The target is an HTH marR-type domain-containing protein.

Target sequence: MSRSDTDLWFSFVRAHRSILKEIERRLAAEKLPPYAWYDVLWGLESGPEGTRRMHELADRLVIERYNLTRLIDRLEAQGLVQRSRSSEDGRAAFASITDEGRALRKQMWQIYQSAVQELFLSAFSDQEQTQFAHGLDQAARQARQPSNT

Starting minibinder: SKELEKVKKLYKRILKHFKDFLAMIKKENGIKELSPEIQKYVDKSLKEIEKAVKAGKLTENQLYFQFYKVATKVGKAYNSPPVVADFLWDINQ

This is the structural model for those sequences.
Amino acid sequence: MSRSDTDLWFSFVRAHRSILKEIERRLAAEKLPPYAWYDVLWGLESGPEGTRRMHELADRLVIERYNLTRLIDRLEAQGLVQRSRSSEDGRAAFASITDEGRALRKQMWQIYQSAVQELFLSAFSDQEQTQFAHGLDQAARQARQPSNT
Amino acid sequence: SKELEKVKKLYKRILKHFKDFLAMIKKENGIKELSPEIQKYVDKSLKEIEKAVKAGKLTENQLYFQFYKVATKVGKAYNSPPVVADFLWDINQ
Repeated sequence: MSRSDTDLWFSFVRAHRSILKEIERRLAAEKLPPYAWYDVLWGLESGPEGTRRMHELADRLVIERYNLTRLIDRLEAQGLVQRSRSSEDGRAAFASITDEGRALRKQMWQIYQSAVQELFLSAFSDQEQTQFAHGLDQAARQARQPSNT
Repeated sequence: SKELEKVKKLYKRILKHFKDFLAMIKKENGIKELSPEIQKYVDKSLKEIEKAVKAGKLTENQLYFQFYKVATKVGKAYNSPPVVADFLWDINQ
């Protein structure tokens, strides 16, 4: 028996990559945009009145501000998002989801949810899923810890 | 103790996010109130968590896990996994 078959880290990496690749394929088959569009659209939709500051959204998505800006450009060009600036601070940029953006997010969710249930969640009991989420988020918290003295 | 005060501070922060989570569950499902069954579960769970926090019986990790259990149960009852994911993100910041 190979020790690599029981190595949780390698199993996680391979599962994530394989499953994400298949999700992208299913979205494309339905002529839907890449998963990254869903992340932005939900990140906005879950905000107050469908709106967030750009830096807050970048933090929530765990992506570089430059990459978020490029993605927002594409979404705005498609009428899925609108940008605005704070009247109080002209340097604070906001993005808001449109009704068309909400409709696209819901459509993509149907494909995404079905794939995640079939390919990932079905392998685990409800209790295992809760414990797994808790452990993964704990690891993410540790990765965000800046210090070492 | 300092450890107890850290857990109490964390509890108050998570509870604020949990209230926002419940509001979003209601909004996404077009309802004003949780079902009586789910509301009773939430109320009982929050009372038990608060009691355990005040008694010093939870580490920070155990406190997170208690809310993971409650949020995932509510989210499943209302078929709202993205709302749960957003809540879990918020409390881990």

All structures and outcomes here are computed predictions, and none rests on a measured affinity.

Round 1 makes the swap M24S in the starting design, and computed binding stays about level. Met24, on the binder's first helix, rests against target Ser46, while the shorter serine finds no lasting partner. Binder Val83 also loses touch with target Trp42, and binder Glu28 is no longer close to the like charge of target Glu45. Either the methionine contact is worth little or these changes offset one another. The starting design remains the current lead.

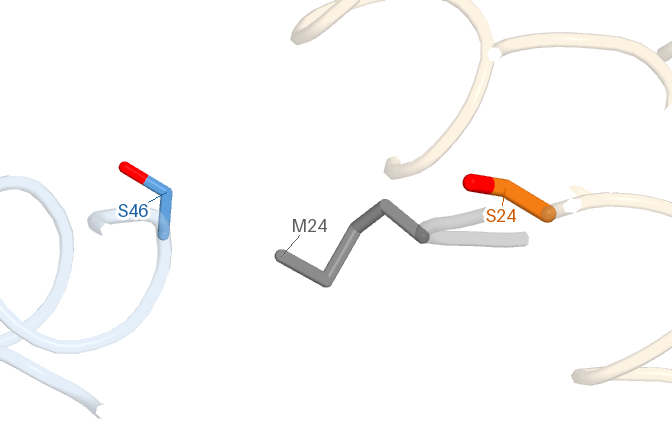
M24S beside target Ser46, with the old side chain in gray, the new one in orange and the target in blue. Throughout, dashed lines are the polar contacts of just the one model drawn; the description keeps to bonds found in a majority of the models.

Round 2 tries D90N on the binder's fourth helix, with no appreciable change in computed binding. Asp90 forms a salt bridge with target Arg60, and asparagine replaces it with a hydrogen bond to the same residue. A neutral polar group appears to serve this arginine about as well as a charged one. The swap is not kept.

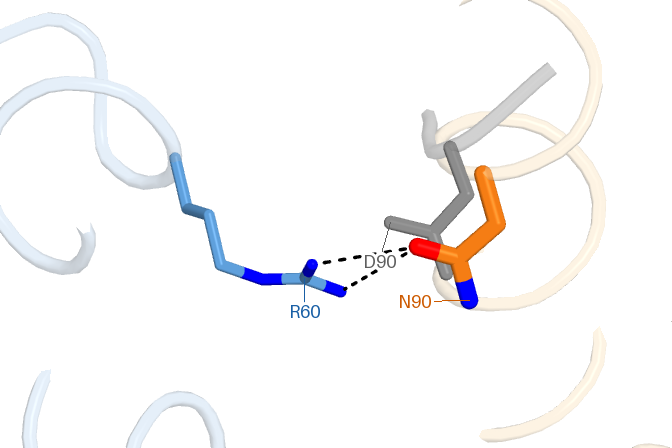
D90N with target Arg60.

Round 3 pairs E28Q with T72F, and computed binding goes up sharply. On the binder's first helix, Glu28 lies against target Trp42 and forms a salt bridge with target Arg105, but it also sits near the target's negative Glu45. Glutamine keeps the tryptophan contact and sheds both charge interactions. On the third helix, Thr72 gives up a hydrogen bond to target Thr130, and the phenylalanine ring covers both Thr130 and Ala133. Binder Tyr64 also gains a hydrogen bond to target Arg141.

Relief of repulsion and burial of more nonpolar surface are both plausible causes, and neither swap can take the credit alone. Both go into the new current lead.

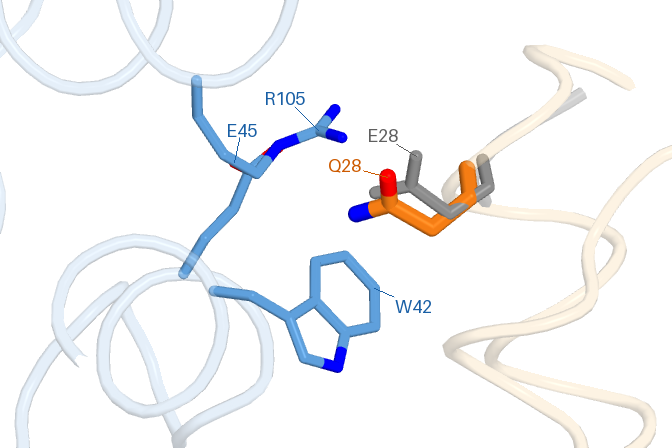
E28Q among target Trp42, Glu45 and Arg105.

In round 4, P82L leaves computed binding essentially unchanged. Pro82, on the binder's fourth helix, sits against target Trp42 and Trp109, and leucine reaches the same rings. Elsewhere, binder Gln28 and Val83 come away from Trp42, and binder Met24 from target Ser46. The larger side chain may make its contacts at its neighbours' expense, with no net gain. Proline stays.

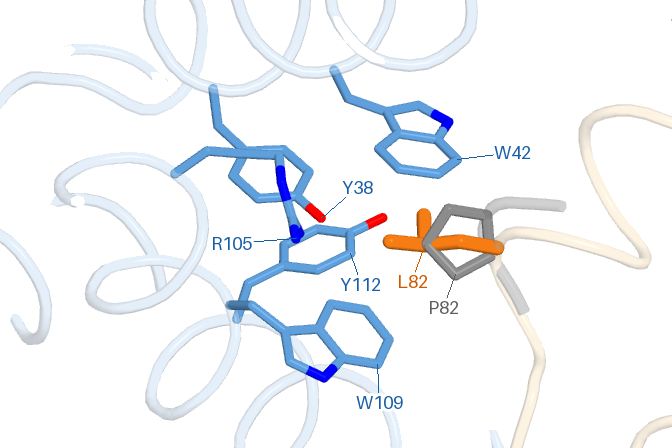
P82L near target Tyr38, Trp42, Arg105, Trp109 and Tyr112.

Round 5 brings F65L, and computed binding goes up. On the binder's third helix, Phe65 touches target Thr130, Gln131 and His134, whereas leucine in this model touches only His134. Binder Asn61 trades a backbone hydrogen bond to that histidine for packing against it. The narrower contact does not readily explain the gain, though a smaller, nonaromatic side chain may fit more comfortably against this target helix. Leu65 joins the current lead.

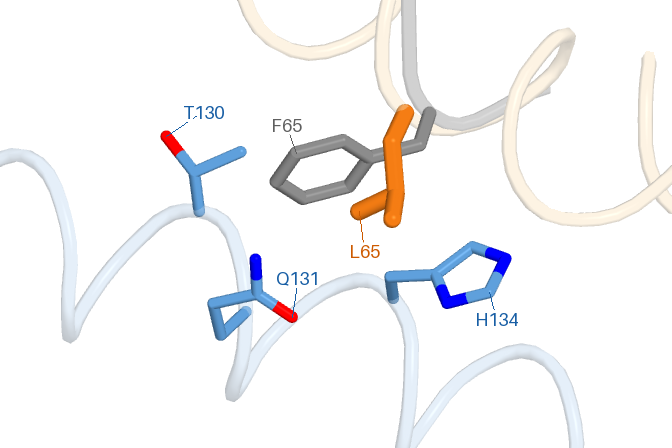
F65L facing target Thr130, Gln131 and His134.

Round 6 combines L65R and K76V, which send computed binding steeply down. Arginine at binder position 65 still lies against target His134 and adds a hydrogen bond to it. Further along the third helix, Lys76 had a salt bridge with target Asp126, and valine makes no stable contact in its place. The lost ion pair could be responsible, as could the cost of putting a long charged group where leucine sat. The two effects cannot be separated here, and both swaps are dropped.

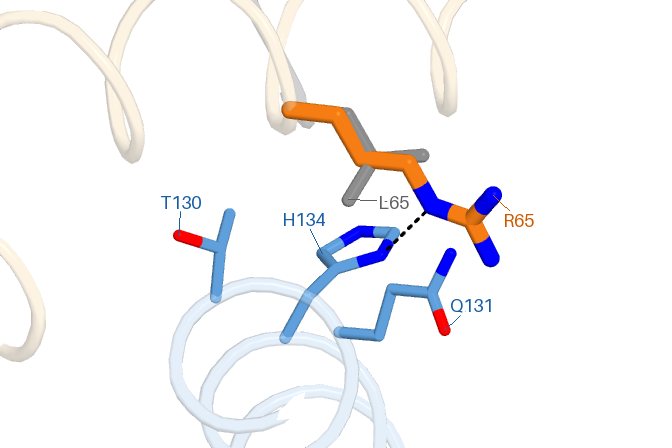
L65R alongside target Thr130, Gln131 and His134.

With Q28T and F72W in round 7, computed binding goes down by a wide margin. Binder Gln28 rests on target Trp42, which the shorter threonine scarcely reaches. At binder position 72, tryptophan keeps target Ala133 but meets Gln129 in place of Thr130. Binder Trp89 also loses its contact with target Arg60. Too little reach at 28, too much bulk at 72, or both could account for the fall. The current lead stands.

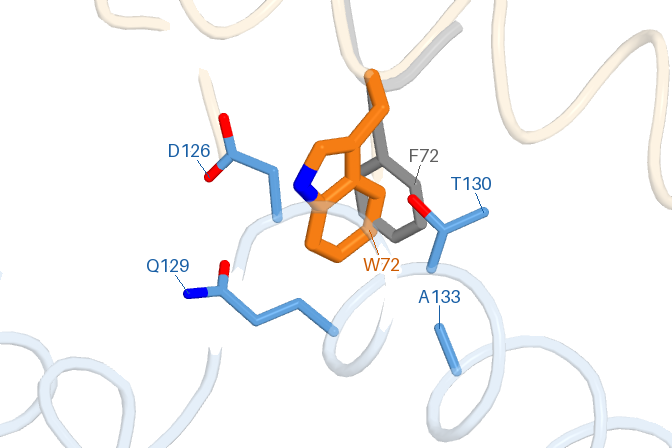
F72W with target Asp126, Gln129, Thr130 and Ala133.

Round 8 tests N61D together with F72T, and computed binding drops heavily. Both positions lie on the binder's third helix. In the current lead, Asn61 leans on target His134 and hydrogen-bonds to target Gln138, while aspartate only grazes them. Threonine at 72 hardly meets target Thr130 and loses Ala133. Aspartate lacks the amide's hydrogen bond donor and threonine lacks the ring's broad surface, so either could loosen this helix's hold. Neither is carried forward.

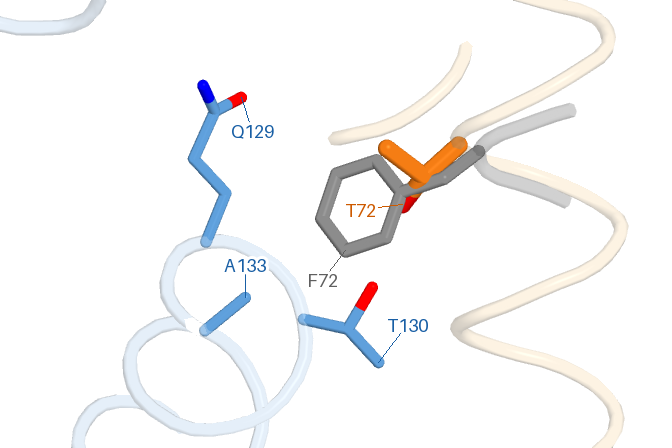
F72T opposite target Gln129, Thr130 and Ala133.

Round 9 introduces F72K and Q93N, and computed binding goes far down. The binder can no longer be placed reliably on the target, so the new side chains have no contacts to interpret. Beforehand, binder Phe72 covered target Thr130 and Ala133, while Gln93, at the binder's tail, only brushed target Arg144. That makes a charge on the Phe72 patch the likelier cause, although the paired swaps cannot prove it. Both are discarded.

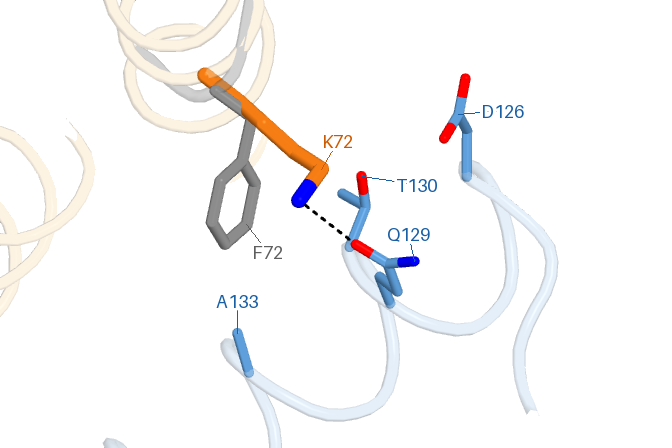
F72K shown with target Asp126, Gln129, Thr130 and Ala133.

L65Y, in round 10, takes computed binding down. The binder's tyrosine extends beyond target His134 to Thr130 and Gln131, much as the original phenylalanine did. Binder Asn61 switches from packing against His134 to hydrogen bonding with it, and binder Trp89 loses target Arg144. Both aromatic residues tried at 65 fare worse than leucine despite their wider reach, which suggests that a ring fits this spot poorly. Leucine is retained.

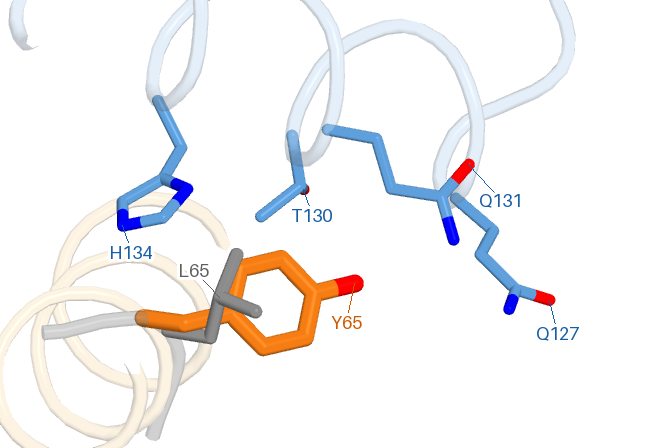
L65Y near target Gln127, Thr130, Gln131 and His134.

Round 11 makes the swap P81Q, and computed binding rises. Pro81, on the binder's fourth helix, lies against target Trp109, while glutamine only skims Trp109 and Gln113. The added contacts appear elsewhere: binder Phe72 now reaches target Gln129, and binder Trp89 reaches target Asp59. The benefit therefore looks indirect, perhaps because removing proline's backbone constraint lets the helices settle differently. This design becomes the current lead.

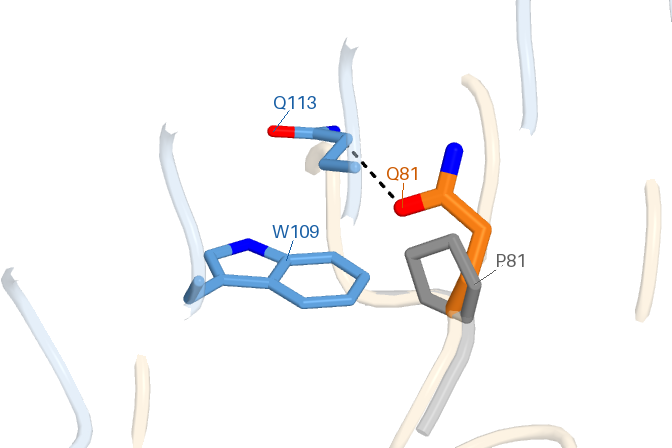
P81Q beside target Trp109 and Gln113.

In round 12 the swap is F72Y, and computed binding goes down. Binder Phe72 spans target Gln129, Thr130 and Ala133, and tyrosine keeps the latter two but loses Gln129. The only chemical difference is a hydroxyl, which may shift the ring or be costly to bury without a partner. Phenylalanine keeps its place.

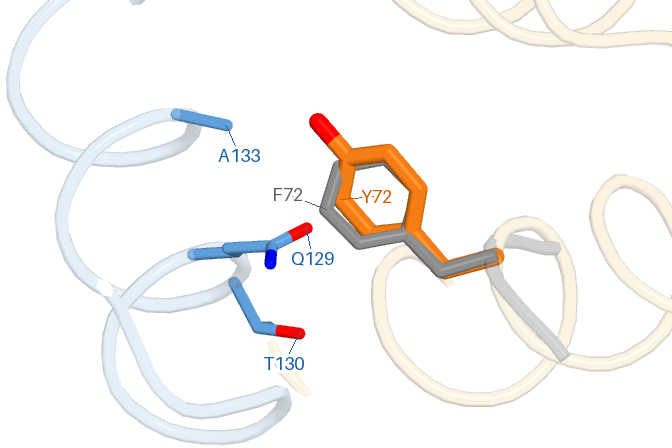
F72Y against target Gln129, Thr130 and Ala133.

Round 13 tries W89F, and computed binding holds roughly steady. From the binder's fourth helix, Trp89 spreads over target Asp59, Arg60, Val62 and Arg144, whereas phenylalanine retains only Arg60. An aromatic ring against that arginine may supply most of what the position offers, with the outer contacts adding little. The current lead keeps tryptophan.

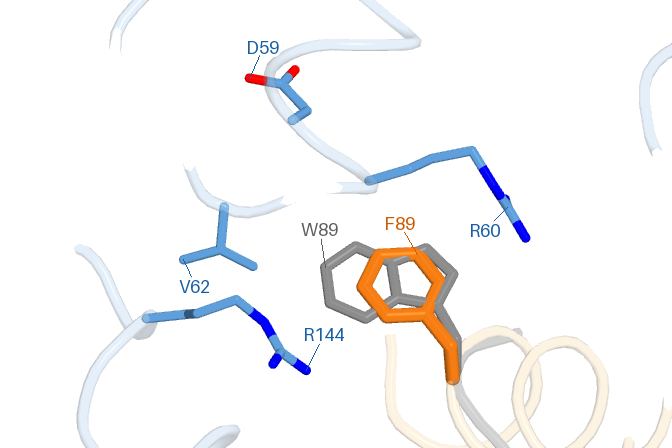
W89F among target Asp59, Arg60, Val62 and Arg144.

With Y68F in round 14, computed binding falls sharply. Tyr68, on the binder's third helix, lies against target Ala133, His134 and Asp137 and hydrogen-bonds to the aspartate. Phenylalanine keeps only the His134 contact. Binder Asn92 also loses its backbone hydrogen bond to target Arg144, and a new hydrogen bond from binder Asn61 to His134 does not make up the difference. The hydroxyl probably both satisfies the carboxylate and holds the ring in position. Tyr68 stays.

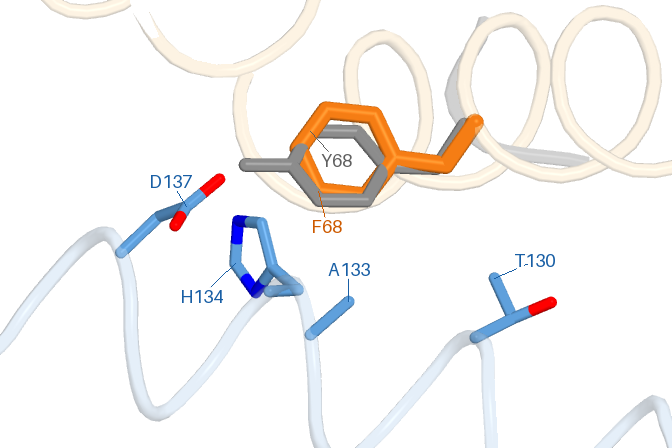
Y68F with target Thr130, Ala133, His134 and Asp137.

Round 15 tests D90L, which brings computed binding down. The salt bridge from binder Asp90 to target Arg60 gives way to a glancing leucine contact. Binder Asp86 loses its own bridge to Arg60, and binder Trp89 slips off target Asp59 and Val62. Since asparagine was tolerated here in the starting design, the likely need is for a polar partner that steadies the arginine, whether charged or not. The swap is set aside.

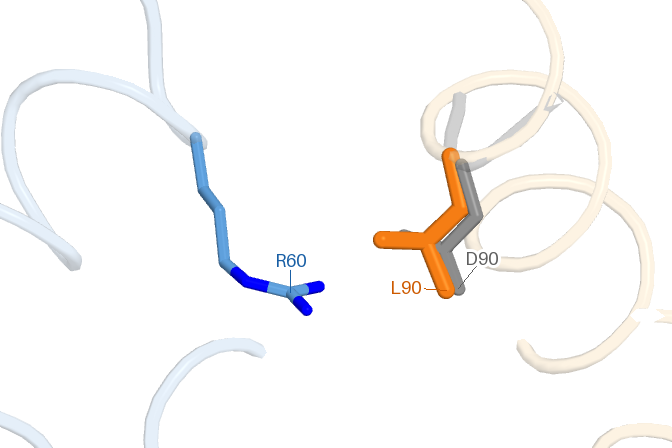
D90L next to target Arg60.

The best design overall is the lead from round 11, carrying E28Q, F65L, T72F and P81Q. Its computed binding is far above that of the start, and its interface is predicted with confidence.

Final sequence: SKELEKVKKLYKRILKHFKDFLAMIKKQNGIKELSPEIQKYVDKSLKEIEKAVKAGKLTENQLYLQFYKVAFKVGKAYNSQPVVADFLWDINQ

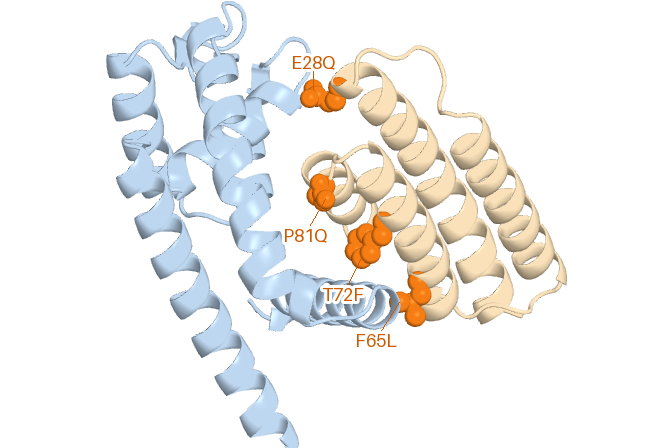
The whole final complex, with the target in pale blue, the binder in pale orange and the side chains that differ from the start as orange spheres.

The predictions favor a binder whose third helix fits closely along the target helix that carries Asp126 through Arg144. The clearest preferences are tyrosine at binder position 68, with its hydroxyl on target Asp137, and phenylalanine at 72, over target Gln129, Thr130 and Ala133. At binder position 65, beside target His134, leucine does better than either ring tried. Binder Asn61, bonded to target Gln138, and binder Lys76, paired with target Asp126, look worth keeping, though each was changed only alongside another swap.

Around target Arg60, the models favor a polar residue at binder position 90, either aspartate or asparagine, and accept tryptophan or phenylalanine at 89, with binder Asp86 supplying a salt bridge. Binder Gln28, Pro82 and Val83 gather on target Trp42, and glutamine is preferred to proline at binder position 81 despite making little direct contact.

For predicted binding, the changes to avoid are removing the hydroxyl at binder position 68, adding one at 72, placing an aromatic ring at 65 and putting leucine at 90. Tryptophan, threonine and lysine at 72 are also suspect, since each was part of a paired swap that lowered computed binding sharply.